# Fitting a helical minibinder to ribosomal protein L11 methyltransferase

A surface rich in aliphatic side chains offers few charges or hydrogen bonds to steer a partner into place. Recognition must come largely from shape, with enough greasy surface buried and no polar group stranded. This was the problem posed by a site on the 50S ribosomal protein L11 methyltransferase of Enterobacteriaceae, where a helix lay beside several strands.

Target sequence: MIDFGCGSGILAIAALKLGAAKAIGVDIDPQAIQASRDNAERNGVSDRLELYLPKDQPDAMKADVVVANILAGPLRELAPLISVLPVEGGLLGLSGILASQAESVCDAYAELFTLDPVRRKRRVVPHYWP

Starting binder, a helical design of 83 residues: DFEDFFNFFFSRFPDALDDDDDEFNDELAEMFLEVIEDFFDLAESAEDKDSEEARKARRRLLMRFIFKLAEFQNFIREKRRKQ

All structures and binding outcomes here were computed predictions, and none was measured in an experiment. Each variant was made from the best design so far, the incumbent, and compared with it. Mutations always refer to the binder.

## Phe39Lys + Arg60Met + Arg77Tyr

Phe39 rested on target Leu18, Arg60 had no lasting partner, and Arg77 grazed target Gly7, Ser8 and Asn69. For this variant, predicted binding deteriorated, and no reliable complex emerged. Putting a charge against leucine was a plausible cause, although the mutations could not be separated.

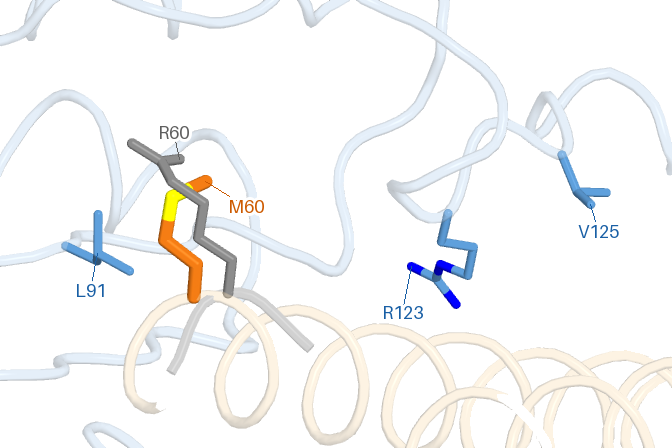
Arg60Met near target Leu91, Arg123 and Val125, with the old side chain gray, the new one orange and target residues blue. These views use one predicted model apiece and draw its polar contacts as dashes; a bond that most other predictions lack is treated as absent in the text.

## Phe5Arg + Arg59Lys + Leu69Met

Phe5 covered target Ala14, Lys17 and Leu18, Arg59 brushed target Asp64 and Val65, and Leu69 met target Leu11. The mutant was classified as reducing predicted affinity, and its placement was uncertain. Arginine may have been repelled by target Lys17, or flexible methionine may have fitted less snugly than leucine.

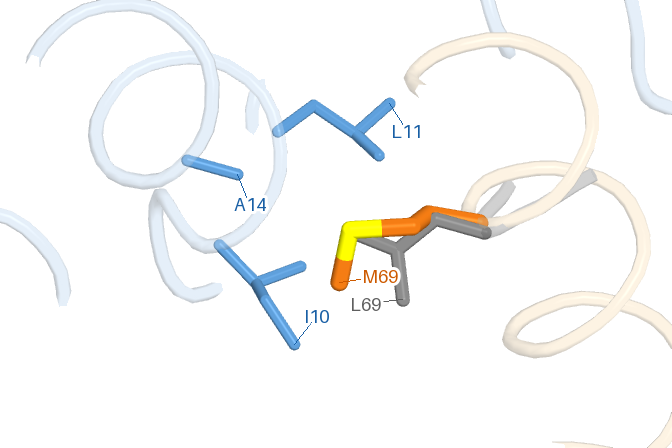
Leu69Met beside target Ile10, Leu11 and Ala14.

## Arg59Glu + Arg60His + Arg77Gln

These arginines had little hold on the target: Arg59 skimmed Asp64 and Val65, Arg77 skimmed Gly7, Ser8 and Asn69, and Arg60 touched nothing consistently. Under these mutations, computed affinity held about steady, and the incumbent stayed. Glu59 lay against target Val65 and the like-charged Asp64, His60 grazed target Leu91, and Gln77 found no partner. Tolerance of even a charge reversal suggested peripheral positions.

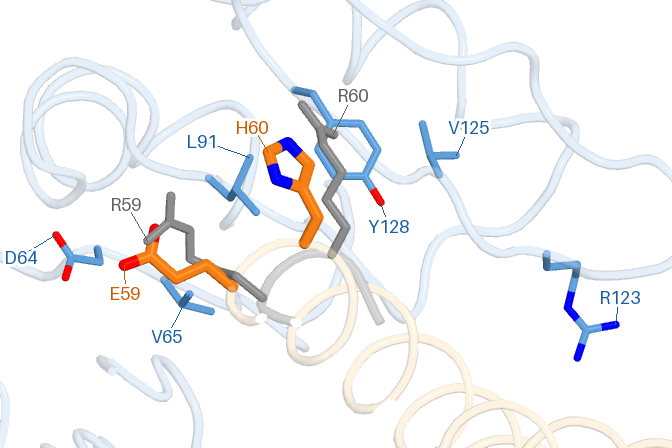
Arg59Glu + Arg60His near target Asp64, Val65 and Leu91.

## Leu42Ile + Arg64Glu + Asn74Thr

Leu42 leaned on target Leu18, Arg64 just reached target Arg123, and Asn74 hydrogen-bonded to target Asn69. Once these mutations were introduced, the design became a weaker predicted binder with no dependable pose. Threonine, shorter than asparagine, may have missed the hydrogen bond, but its role was not isolated.

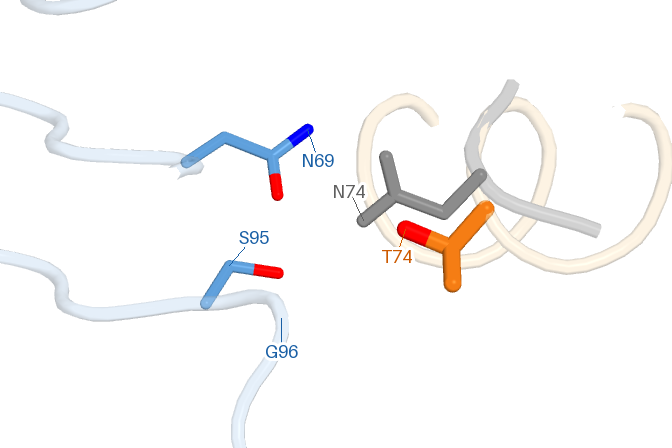
Asn74Thr near target Asn69, Ser95 and Gly96.

## Phe8Leu + Asp26Arg + Arg64Glu

Phe8 lay against target Ile10 and Asn43, Asp26 had no regular contact, and Arg64 brushed target Arg123. In the incumbent, this set seemed unfavorable to predicted binding, and the complex was left ill-defined. Losing the broad ring was one possible cause, and Arg64Glu, shared with the preceding variant, was another.

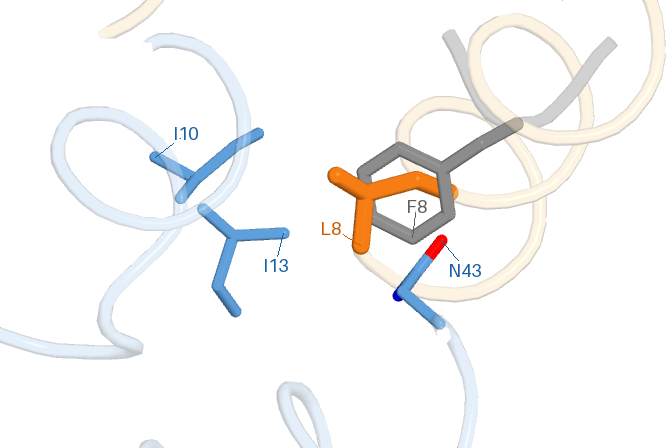
Phe8Leu beside target Ile10, Ile13 and Asn43.

## Met63Leu + Glu71Ser

Met63 reached Val65, Val67 and Leu91 on the target's strands, while Glu71 barely met target Ser95. For this pair, binding was expected to weaken, and no trustworthy arrangement was found. Branched leucine may have been unable to follow the path of methionine's slender chain.

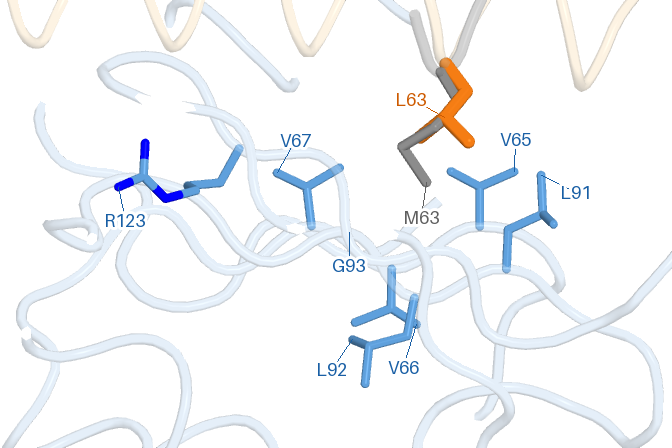
Met63Leu among target Val65, Val67 and Leu91.

## Ala70Gly

The methyl group of Ala70 sat on target Leu11. This mutant fell into the affinity-reducing class by prediction, and could not be placed with confidence. Glycine both removes that methyl and makes a helix less stable, and either effect could have accounted for the loss.

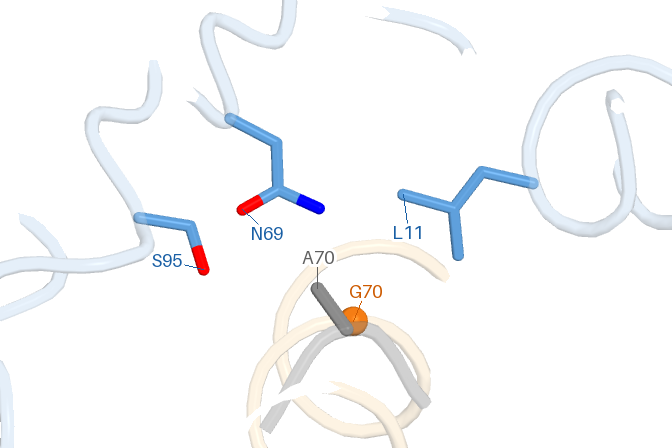
Ala70Gly near target Leu11, Asn69 and Ser95.

## Phe5Thr + Phe9Leu + Phe75Leu

Phe5 spanned target Ala14, Lys17 and Leu18, whereas Phe9 and Phe75 made no persistent contact. Under these mutations, predicted affinity went up, and the variant became the incumbent.

Thr5 kept target Lys17 and Leu18, Leu9 engaged target Ile10 and Ala14, and Leu75 remained free. Binder Phe8 gained target Ile13, while binder Leu42 left target Leu18. Smaller side chains may have let the binder's first helix settle more comfortably, though the credit belonged to the set.

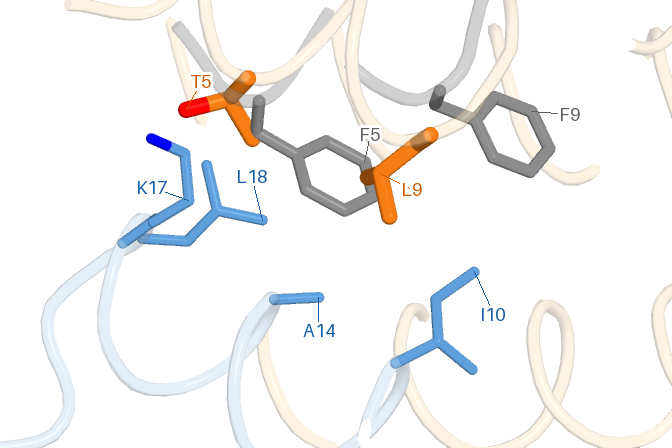
Phe5Thr + Phe9Leu along target Ile10, Ala14, Lys17 and Leu18.

## Asp4Glu + Glu34Arg + Phe65Leu

Asp4 grazed target Lys17, Glu34 formed a salt bridge with target Arg120, and Phe65 pressed on target Leu18. With these mutations in place, the design became a far weaker binder in the model and lacked a credible pose. Turning a salt bridge into a repulsion could have contributed, as could shrinking the side chain against Leu18.

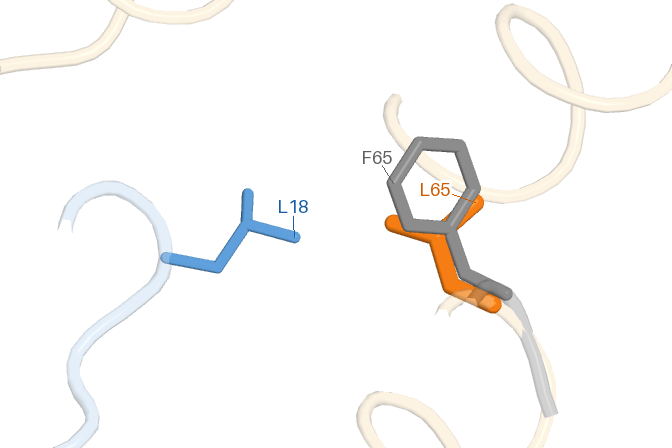
Phe65Leu next to target Leu18.

## Ala46Met

Ala46, in the binder's second helix, had no stable contact with the target. Methionine here seemed inconsequential for predicted binding and was not kept. It only brushed target Leu18, with which binder Leu42 regained contact. Bulk at this edge apparently buried too little surface to matter.

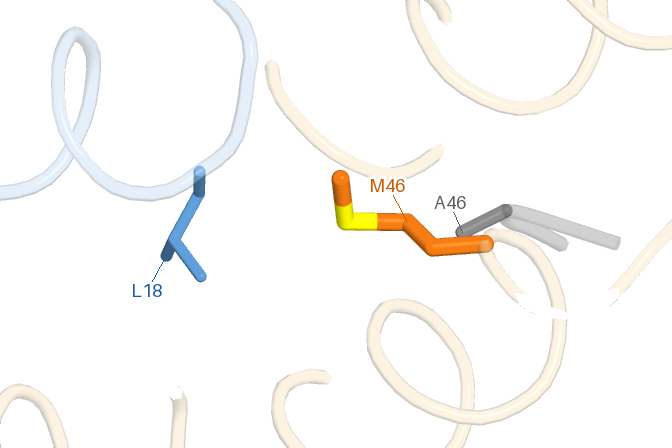
Ala46Met near target Leu18.

## Phe65Leu

The ring of Phe65 lay on target Leu18. For this lone mutation, modelled binding deteriorated sharply.

Leu65 still touched target Leu18, but binder Leu9 lost target Ile10 and Ala14, and binder Phe2 lost Leu18. Gains elsewhere, including binder Phe8 on target Ala14, did not compensate. The ring may therefore have supported the surrounding packing. This mutation alone could explain the earlier loss with Asp4Glu + Glu34Arg + Phe65Leu.

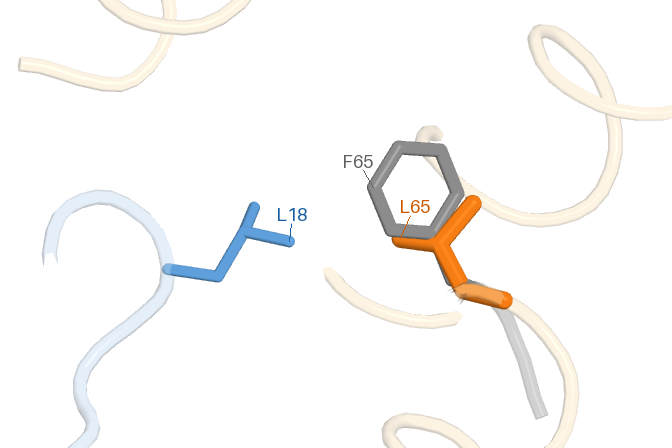
Phe65Leu beside target Leu18.

## Phe8Leu + Ile66Leu + Glu71Pro

Phe8 contacted target Ile10, Ile13 and Asn43, Ile66 contacted target Leu11, Ala14 and Ala15, and Glu71 hydrogen-bonded to target Ser95. The mutant was classed as strongly reducing predicted affinity, with no settled complex. Proline lacks a backbone NH and could have distorted the binder's third helix, though the other mutations remained suspects.

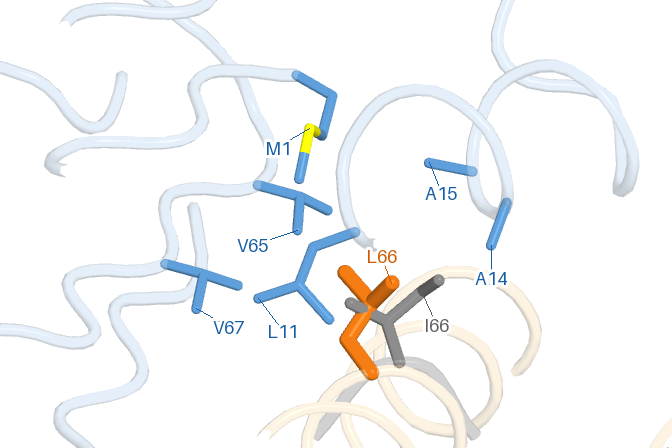
Ile66Leu among target Leu11, Ala14, Ala15 and Val67.

## Phe8Leu + Phe39Leu + Asn74Ala

Phe8 covered target Ile10, Ile13 and Asn43, Phe39 met target Leu18, and Asn74 hydrogen-bonded to target Asn69 and Ser95. Under these mutations, modelled affinity fell steeply.

The binder shifted. Leu8 retained only target Ile10, Leu39 stayed on target Leu18, and Ala74 merely skimmed its former partners. New polar contacts, including a salt bridge from binder Asp4 to target Lys17, apparently could not replace the lost packing and hydrogen bonds.

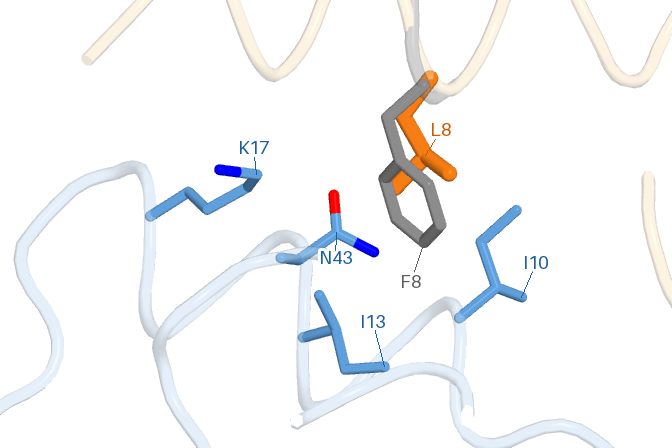
Phe8Leu near target Ile10, Ile13, Lys17 and Asn43.

## Ile66Leu

Ile66 rested on Leu11, Ala14 and Ala15 of the target's helix. Once leucine was introduced, the design became a tighter predicted binder and the new incumbent.

Leu66 gave up target Ala14, kept Leu11 and Ala15, and reached Met1 and Val67 on the strands. Binder Glu71 gained a hydrogen bond to the backbone of target Gly96, while binder Leu62 left target Leu18. Branching farther from the backbone probably let leucine bridge helix and sheet. Its earlier showing alongside Phe8Leu and Glu71Pro thus likely reflected those companions.

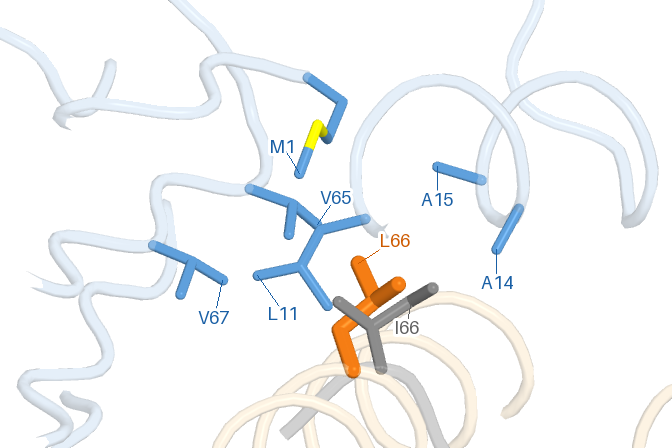
Ile66Leu among target Met1, Leu11, Ala15 and Val67.

## Arg58Gln + Arg60Ala + Leu75Glu

Arg58 hydrogen-bonded to the backbone of target Leu18, Arg60 now lay on target Leu91, and Leu75 on target Arg123. In the incumbent, this set appeared highly unfavorable to predicted binding and gave no convincing pose. Shorter side chains at 58 and 60 may have fallen short of their partners, and any attraction between Glu75 and Arg123 was evidently insufficient.

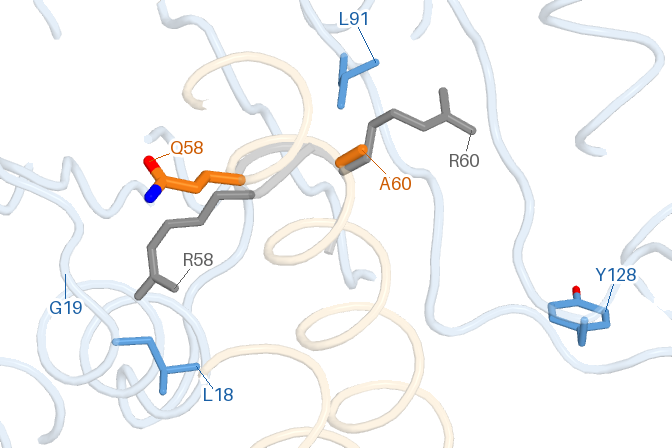
Arg58Gln + Arg60Ala near target Leu18, Gly19 and Leu91.

## Phe67Leu + Glu71Ser

Phe67 touched target Leu94, Ser95 and Val125. Glu71 lay against target Arg123 and hydrogen-bonded to Ser95 and the Gly96 backbone. For this variant, computed binding improved, and it replaced the incumbent.

Leu67 settled against target Gly93 and His127, and Ser71 hydrogen-bonded to that histidine, while binder Leu66 lost target Met1. The smaller pair may have made room for the target's terminal loop. Glu71Ser had earlier fared poorly beside Met63Leu, so it could not be called beneficial by itself.

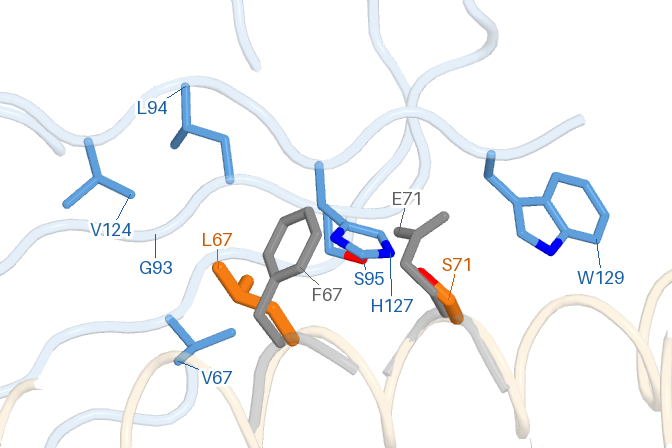
Phe67Leu + Glu71Ser near target Gly93, Leu94, Ser95 and His127.

## Asp4Glu + Phe40Tyr + Met63Leu

Asp4 brushed target Lys17, Phe40 had no steady partner, and Met63 lay across target Val67, Leu91, Leu92 and Gly93. The predicted classification was strongly affinity-reducing.

Neither Glu4 nor Tyr40 engaged the target. Leu63 kept target Leu91 and Gly93 but exchanged Val67 and Leu92 for Val65 and Val125. Binder Phe8 lost target Ile10 and Asn39, and binder Arg12 approached the like-charged target Arg42. A poorer fit at 63 may have disturbed the wider interface, consistent with the previous Met63Leu variant, though neither isolated it.

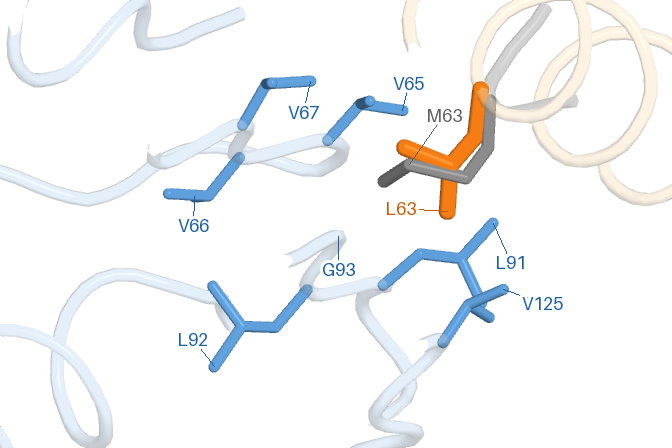
Met63Leu among target Val65, Val67, Leu91, Gly93 and Val125.

## Phe8Leu + Arg12Phe

Phe8 spread over target Ile10, Ile13, Asn39 and Asn43, while Arg12 had no lasting contact. Under this pair, computed affinity went down. Leu8 touched only target Lys17, and Phe12 took up target Ile10. Binder Leu9 lost target Ala14, and binder Arg58 lost its backbone hydrogen bond. A ring at 12 apparently could not stand in for one at 8.

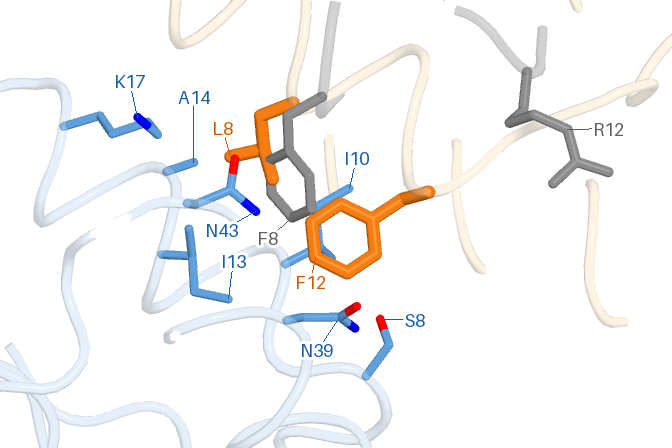
Phe8Leu + Arg12Phe near target Ile10, Ile13, Lys17, Asn39 and Asn43.

## The resulting design

The best design carried Phe5Thr + Phe9Leu + Phe75Leu, Ile66Leu, and Phe67Leu + Glu71Ser. Its predicted binding was far better than that of the start, and its interface was modelled with confidence.

Final sequence: DFEDTFNFLFSRFPDALDDDDDEFNDELAEMFLEVIEDFFDLAESAEDKDSEEARKARRRLLMRFLLKLASFQNLIREKRRKQ

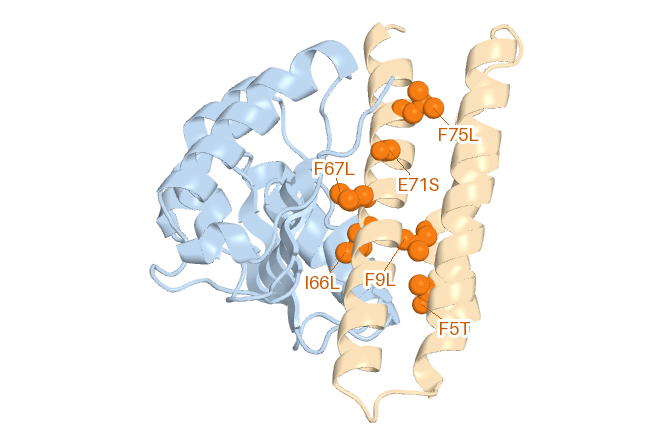
The final complex, with the target pale blue, the binder pale orange and side chains that differ from the start as orange spheres.

## What the target wanted

The predictions favored close hydrophobic packing, chiefly from the binder's third helix. Single mutations gave the firmest evidence: phenylalanine at 65 against target Leu18, leucine at 66 between target Leu11, Ala15 and Val67, and alanine rather than glycine at 70 on target Leu11.

Combined mutations gave more tentative support to aromatic Phe8 on target Ile10 and Ile13, Phe39 on target Leu18, unbranched Met63 on the strands, and Leu69 on target Ile10 and Leu11. Smaller residues were favored in groups: Thr5 and Leu9 along the target's helix together with Leu75, which ended on target Trp129, and Leu67 with Ser71 at target His127. Polar anchors came from Arg58 to the target's Leu18 backbone and from Asn74 to target Asn69.

The modelled results argued against leucine at 65 and, less directly, at 8 and 63, against glycine or proline within the third helix, and against charges on the hydrophobic patch. Changes at peripheral positions 46, 59, 60 and 77 brought no predicted gain.